Designing a minibinder against an IS110 family transposase

The target is an IS110 family transposase from Rhodobacterales, possibly one domain of it: MQDTTGIDISKPVLDAFQLATGEHRQFPNDKPGCKALMRWIGKAPARVVFEPTGPCHRLLEQSLTRAGIAIVKVKPRYTNGH

The starting binder has 66 residues: MSEEEKEKFLNILEILARENGKSVEEIIRAIKSGEFDEVFEENAEIYGGRLRAIFIALIYFLEEMQ

In silico complex, binder last:
């Protein structure tokens, strides 16, 4: 089954939610944390969704791209961006 | 987007609404407006990244449905 994972990116942490399971987990926003996140979401998510947040999303985006995981960036209209 | 994905999306909205003492409509409005504090009078720990991650996943499906 394909799955969607939404990720809230902050400077210290990544909060991830898997739609298919309804599970949430938090990881550090660094290389080991991104590796742990990718291990948790598994081998074939349909997509990972996050808001572009400038430098805070770079490490996660690089990690997902290297793994060949599809990225969907949503417009930051529902956070403190107003 | 499949009917199975729509069902999972709606179930999560209902769970969020129940957990927060809100209607599904209030949850959708909070997602679309970004005005979470007026709808959710929760401590910041619980409201923080978990709820935002859920909303980000739901934004994708809201846009795909409409």
């Amino acid at each position: 089954m394909q799955d969607t994972t939404g990720i809230d990116i902050s400077k210290p942490v990544l909060d991830a939610f898997q739609l298919a399971t309804g599970e949430h987990r938090q990881f550090p926003n660094d290389k080991p944390g991104c590796k742990a996140l990718m291990r948790w979401i598994g081998k074939a998510p349909a997509r990972v969704v996050f808001e572009p947040t400038g430098p805070c999303h770079r490490l996660l985006e690089q990690s997902l791209t290297r793994a060949g995981i599809a990225i969907v960036k949503v417009k930051p209209r529902y956070t403190n961006g107003h | 987007m499949s009917e199975e994905e729509k069902e999972k999306f709606l179930n999560i909205l209902e769970i969020l609404a129940r957990e927060n003492g809100k209607s599904v409509e209030e949850i959708i409005r909070a997602i679309k407006s970004g005005e979470f504090d007026e709808v959710f009078e929760e401590n910041a720990e619980i409201y923080g990244g978990r709820l935002r991650a859920i909303f980000i996943a739901l934004i994708y499906f809201l846009e795909e449905m409409q």

The site spans several target strands and nearby loops, where nonpolar Phe17, Leu19, Val49, Val72 and Val74 lie among charged Asp8, Arg47, Glu51 and Arg77. The binder meets it with helix 1 (including positions 4 to 12) and helix 4 (including 49 to 63). All structures and binding effects here are computed predictions, not measurements. Each variant starts from the best design so far, and changes carry forward only where stated.

Problem: Binder Glu5 and Glu63 form salt bridges with target Arg47 and Arg77, while binder Lys8 and Arg50 touch target Ala20 and His24. Would Glu5→Phe, Lys8→Ile, Arg50→Tyr and Glu63→Met make a stronger or weaker candidate?

Solution: Far weaker, the prediction suggests. No reliable pose emerges, possibly because both salt bridges are removed.

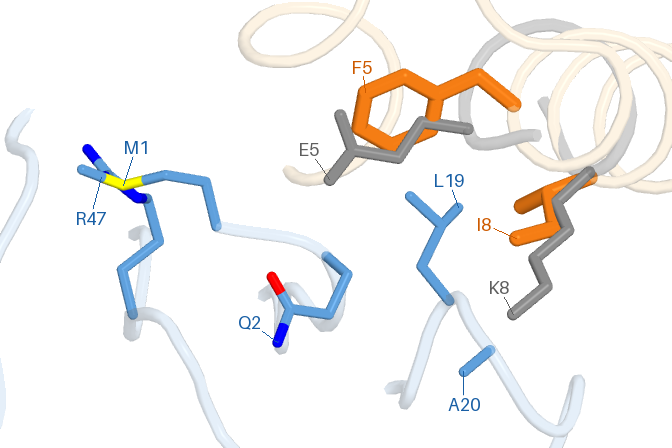
Glu5→Phe and Lys8→Ile, with old side chains gray, new ones orange, and target residues including Ala20 and Arg47 blue. Dashes in these pictures mark polar contacts in a single prediction; the text goes by what most predictions agree on, which may be fewer bonds.

Problem: Binder Lys32, in helix 2, has no steady target contact, and binder Ala53 touches target Asp15 and Ala16. With Lys32→Glu and Ala53→Val, does the binder hold on differently?

Solution: Yes, its predicted hold collapses, leaving no dependable pose. Branched valine may crowd the target strands, though neither change is tested alone.

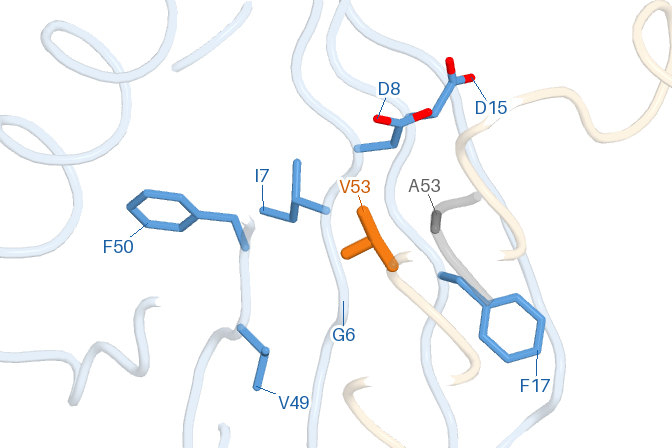
Ala53→Val near target Ile7, Asp15 and Phe17.

Problem: Binder Ile31, in helix 2, lacks steady target contact. Binder Ile54 meets target Phe17, Ile56 meets target Asp8 and Val49 through Glu51, and Ala57 grazes target Gly6 and Phe17. If I introduce Ile31→Trp, Ile54→Trp, Ile56→Tyr and Ala57→Thr, does binding go down?

Solution: Yes, predicted binding drops. Binder Tyr56 hydrogen-bonds to target Asp8 and Glu51, and Trp31 reaches target Arg77, but so much added bulk may fit poorly.

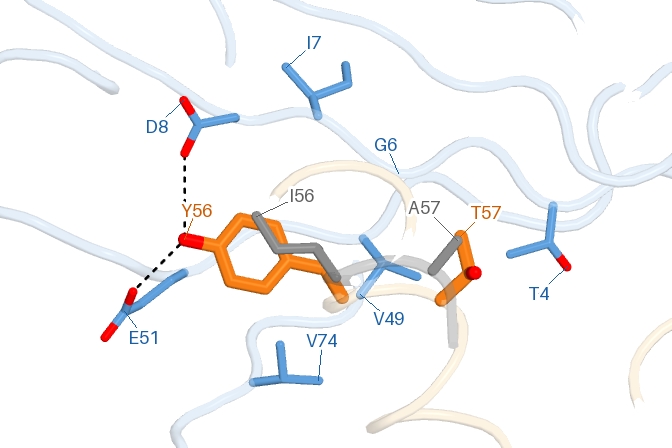
Ile56→Tyr and Ala57→Thr near target Thr4, Asp8 and Glu51.

Problem: Binder Lys8 rests against target Ala20. Would Lys8→Arg be a gain or a loss?

Solution: Neither, as modelled. Arginine adds contact with target Leu19 and a hydrogen bond to target Ala20's backbone, which may merely replace one with water.

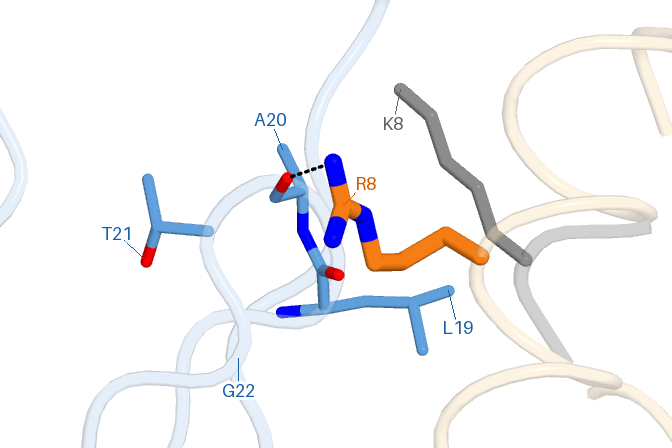
Lys8→Arg beside target Leu19 and Ala20.

Problem: Binder Arg52 touches target Asp8, and Phe61 covers target Thr4 and Leu19. Would Arg52→Ala with Phe61→Glu be stronger or weaker?

Solution: Weaker, by prediction. Binder Glu61 hydrogen-bonds to target Thr4 and pairs with target Arg47, perhaps too little to repay losing the aromatic ring and the arginine.

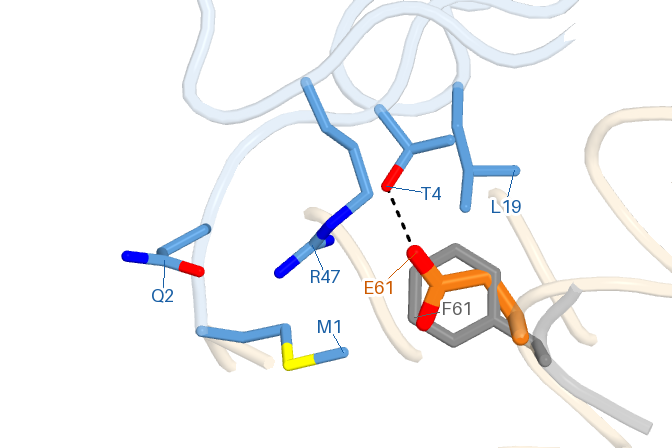
Phe61→Glu near target Thr4, Leu19 and Arg47.

Problem: Binder Ile59 lies against target Val74. If we swap in Ile59→Arg, does the hold change?

Solution: Yes, it is predicted to hold better, and the change carries forward. Arginine forms a salt bridge with target Glu51, hydrogen-bonds to target Lys75's backbone and touches target Arg77. Its reach and charge probably suit this polar edge.

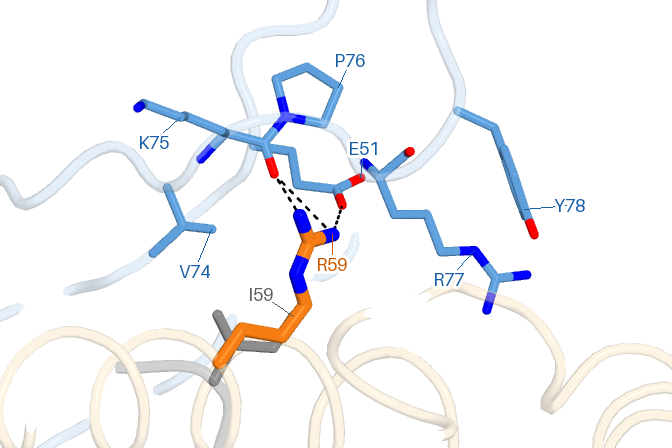
Ile59→Arg among target Glu51, Lys75 and Arg77.

Problem: Binder Lys8 touches target Leu19 and Ala20, and Arg52 pairs with target Asp8. Binder Ala53 meets target Asp15 through Phe17, and Ile56 meets target Asp8 and Val49 through Glu51. Do Lys8→Met, Arg52→Leu, Ala53→Gly and Ile56→Leu lower binding?

Solution: Yes, predicted binding falls sharply, with no trustworthy pose. Glycine may loosen the helix, and a salt bridge is removed, but the causes cannot be separated.

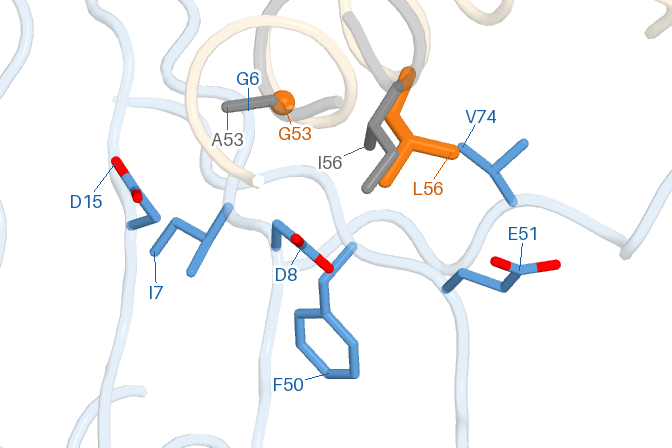
Ile56→Leu and Ala53→Gly near target Asp8, Phe17 and Glu51.

Problem: With Arg59 in place, binder Lys8 touches target Leu19 and Ala20. Would Lys8→Arg be a gain or a loss here?

Solution: A predicted loss. The bond to target Ala20's backbone forms again, while binder Phe61 replaces binder Phe9 against target Thr4 and Leu19. This once neutral change apparently depends on its surroundings.

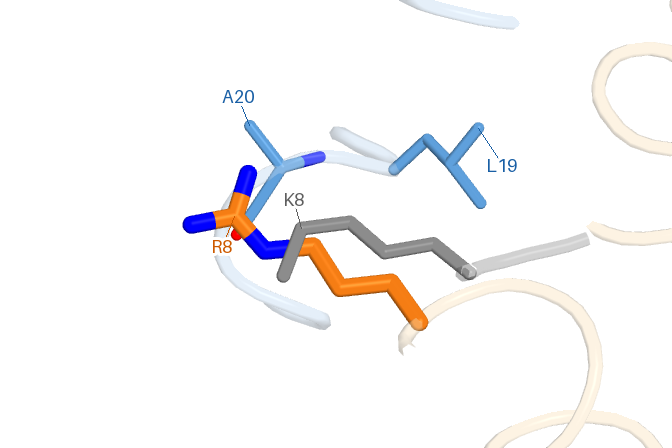
Lys8→Arg with target Leu19 and Ala20.

Problem: Binder Gly49 skims target Asp8, Asp15 and His24, and Ile54 touches target Phe17. Binder Arg52 and Arg59 pair with target Asp8 and Glu51. Would Gly49→Lys, Arg52→Lys, Ile54→Ala and Arg59→Ile make a stronger or weaker candidate?

Solution: Much weaker, as computed. The pose shifts, both salt bridges vanish, and binder Glu5 loses target Thr4, Leu19 and Arg47. Giving up Arg59 probably contributes.

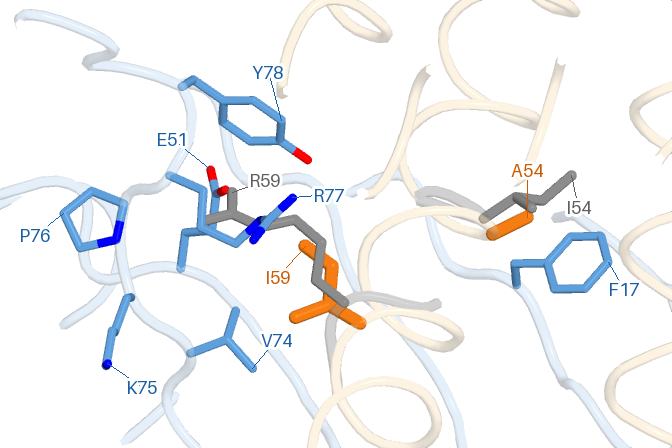
Arg59→Ile and Ile54→Ala near target Phe17, Glu51 and Val74.

Problem: Binder Asn43, in helix 3, makes no lasting target contact. Does Asn43→Lys alter the hold?

Solution: Not really; predicted binding is about the same, presumably because lysine also finds no target partner.

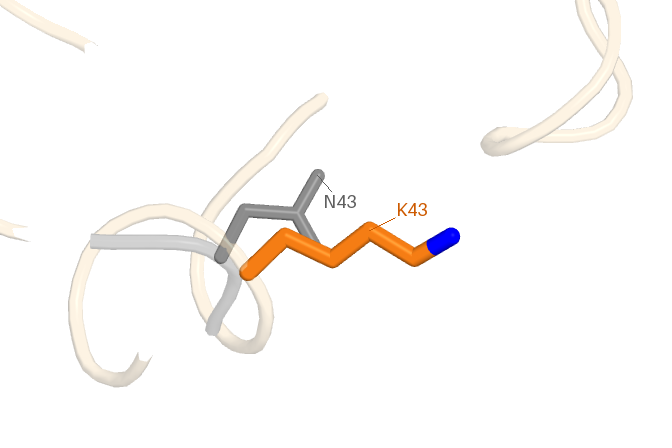
Asn43→Lys, with no target residue close enough to draw.

Problem: Binder Glu4 and Asn43 lack steady target contacts, Arg50 touches target His24, and Ala57 grazes target Gly6 and Phe17. If I introduce Glu4→Lys, Asn43→Lys, Arg50→Glu and Ala57→Ile, does binding go down?

Solution: No, predicted binding rises, and all four carry forward. Binder Ile57 settles against target Gly6, Phe17 and Leu19, Lys4 reaches target Ala20, and Glu50 still touches target His24. Isoleucine plausibly fills the space over glycine, though its share is not isolated.

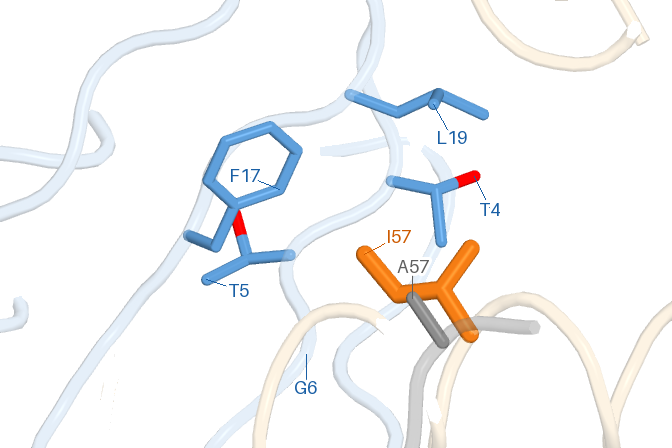
Ala57→Ile near target Gly6, Phe17 and Leu19.

Problem: Binder Glu41, in helix 3, has no regular target partner. Would Glu41→His be a gain or a loss?

Solution: A loss, as modelled. Histidine reaches target Asn80 and binder Arg52 pairs with target Asp8, so the contacts do not explain it.

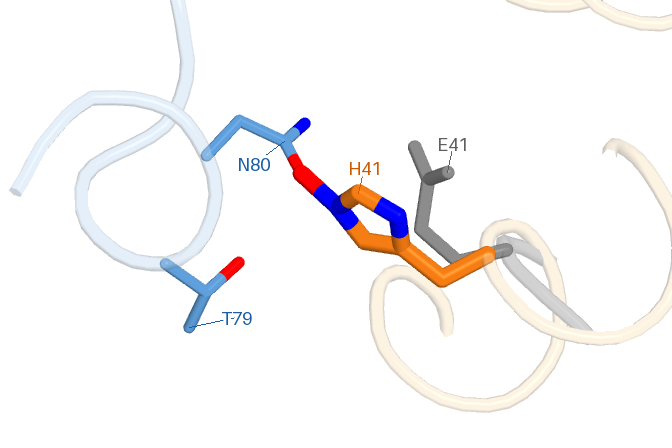
Glu41→His beside target Thr79 and Asn80.

Problem: Binder Glu50 touches target His24, and Ile57 covers target Gly6, Phe17 and Leu19. Would Glu50→His with Ile57→Gln be stronger or weaker?

Solution: Far weaker, by prediction. Binder His50 adds contact with target Phe17, while Gln57 hydrogen-bonds to that residue's backbone but leaves target Leu19. A polar amide may be costly on this greasy patch.

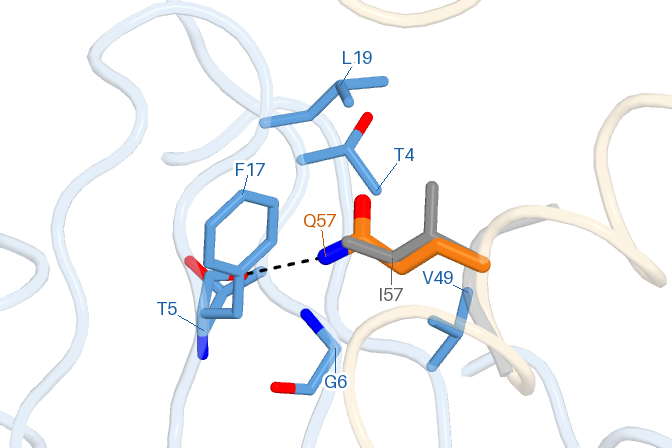
Ile57→Gln near target Gly6, Phe17 and Leu19.

Problem: Binder Glu5 hydrogen-bonds to target Thr4's side chain and backbone, and touches target Asp3, Leu19 and Ala20. Does the Glu5→Asp variant hold on differently?

Solution: Yes, it loses much of its predicted hold. Aspartate only brushes target Gln2 and Arg47. One carbon shorter, it probably cannot reach target Thr4.

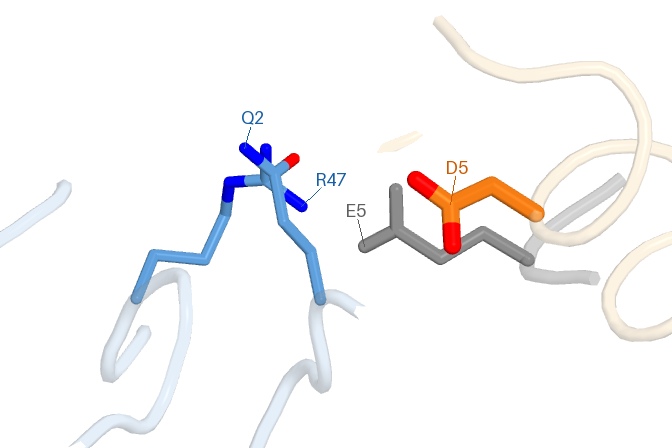
Glu5→Asp near target Gln2 and Arg47, with the old binder laid onto the new pose.

Problem: Binder Tyr60 hydrogen-bonds to target Arg47 and covers target Val49 and Val72, while Glu63 pairs with target Arg77. Do Tyr60→Lys and Glu63→Gln lower binding?

Solution: Yes, computed binding drops steeply. Binder Lys60 puts positive charge beside target Arg47, and Gln63 loses the salt bridge. Both probably hurt.

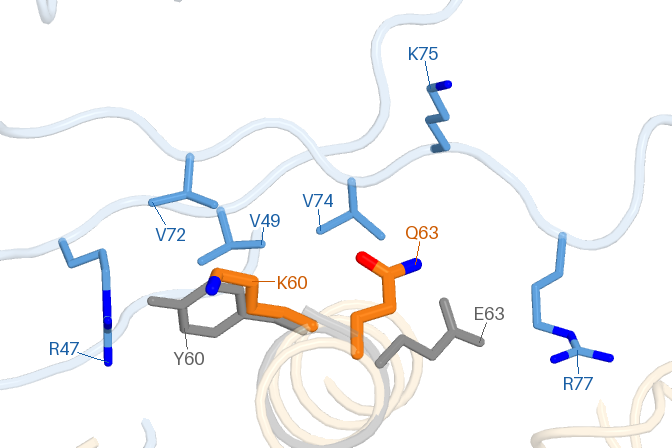
Tyr60→Lys and Glu63→Gln near target Arg47, Val49 and Arg77.

Problem: Binder Glu45, in helix 3, and Phe55 make no steady target contact. Would Glu45→Lys with Phe55→Tyr be a gain or a loss?

Solution: A predicted gain, and both carry forward. Neither new residue steadily touches the target, so contacts leave this unexplained.

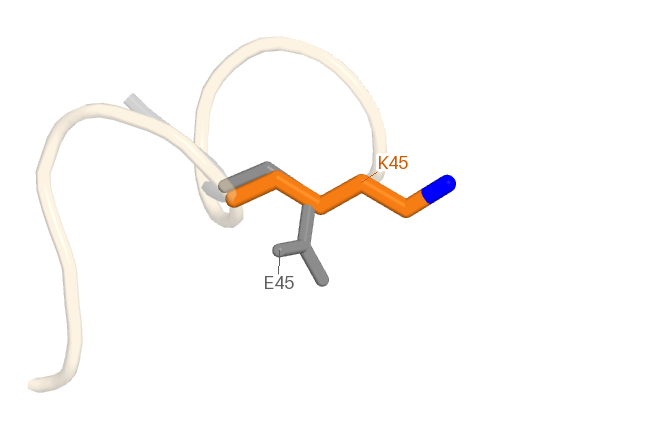
Glu45→Lys, with no target residue near enough to show.

Problem: Binder Arg52 rests against target Asp8. Would Arg52→Lys make a stronger or weaker candidate?

Solution: Neither; it is predicted to be about equivalent. Lysine keeps that contact and pairs with target Glu51, suggesting either positive residue suits this acidic spot.

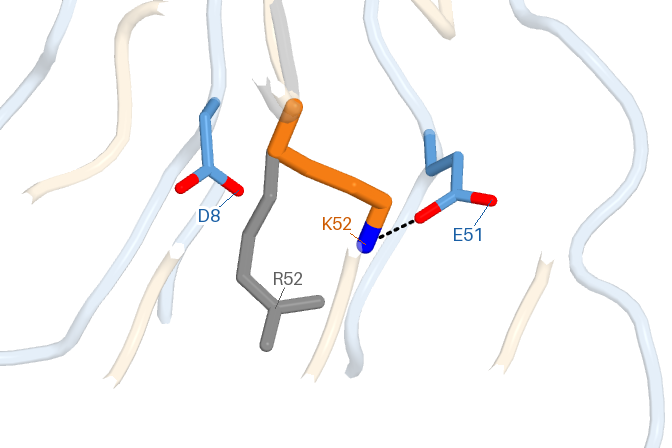
Arg52→Lys beside target Asp8 and Glu51.

Problem: In the best design so far, Glu5 still hydrogen-bonds to target Thr4. If we swap in Glu5→Asp here, does the hold change?

Solution: Yes, the modelled hold weakens greatly. The hydrogen bonds disappear while the like charge of target Asp3 stays close, again suggesting that reach matters.

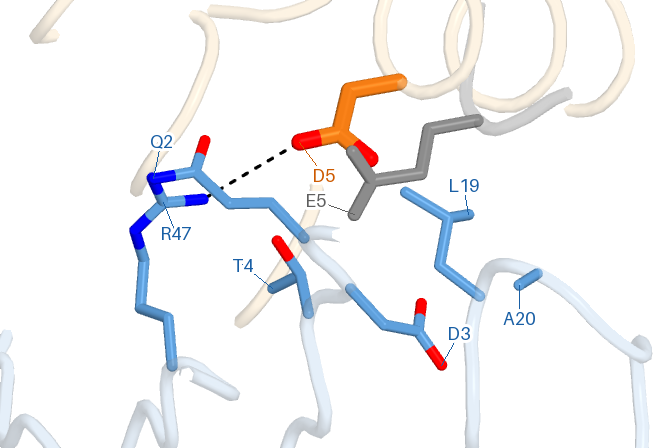
Glu5→Asp near target Asp3 and Thr4.

Problem: Binder Lys8 touches target Leu19, and Arg52 touches target Asp8. If I introduce Lys8→Arg and Arg52→Lys, does binding go down?

Solution: No, predicted binding holds steady. Binder Arg8 hydrogen-bonds to the target backbone at Leu19 and Ala20, and Lys52 pairs with target Glu51. Competition from water may cancel the benefit.

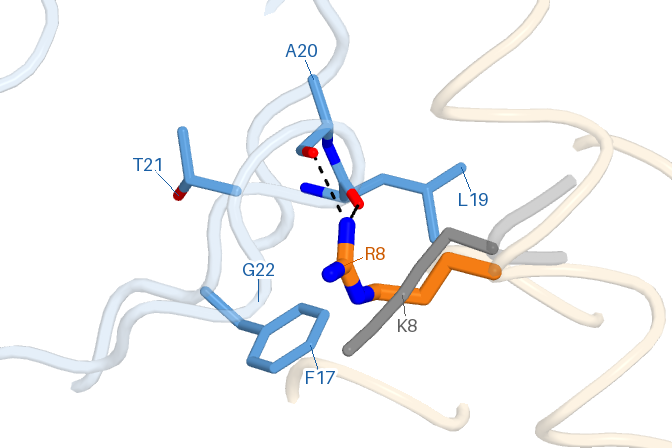
Lys8→Arg beside target Leu19 through Gly22.

The best design overall carries Glu4→Lys, Asn43→Lys, Glu45→Lys, Arg50→Glu, Phe55→Tyr, Ala57→Ile and Ile59→Arg, and is predicted to bind far better than the start: MSEKEKEKFLNILEILARENGKSVEEIIRAIKSGEFDEVFEEKAKIYGGELRAIYIILRYFLEEMQ

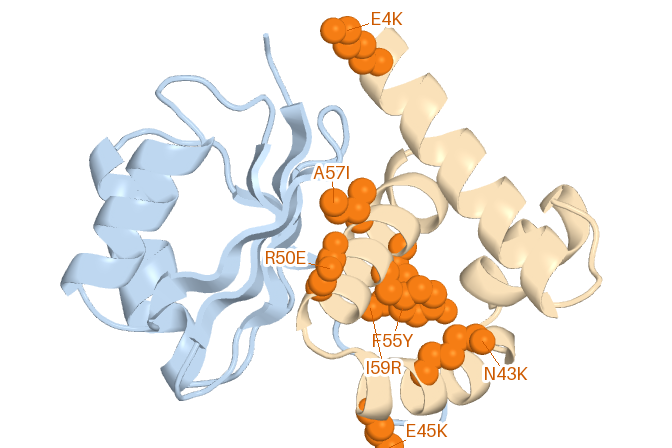
The final complex, with the target pale blue, the binder pale orange and changed side chains as orange spheres.

The predictions favor a largely nonpolar face on binder helix 4: small Ala53, isoleucines at 54, 56 and 57 over target Phe17, Val49 and Gly6, and aromatic Tyr60 and Phe61. Evidence for these comes from combined changes. Single changes support two long polar binder residues, Glu5 reaching target Thr4 and Arg59 reaching target Glu51 and Lys75. Binder position 52 accepts arginine or lysine, and Glu63 complements target Arg77. Binder Lys45 and Tyr55 are favored together, for unclear reasons.

The predictions argue against shortening binder Glu5 or placing histidine at 41 and, less directly, against resizing Ala53, making position 57 polar, or putting charges at 60 and 61. Extra hydrogen bonds alone, like those of binder Arg8, do not assure better predicted binding.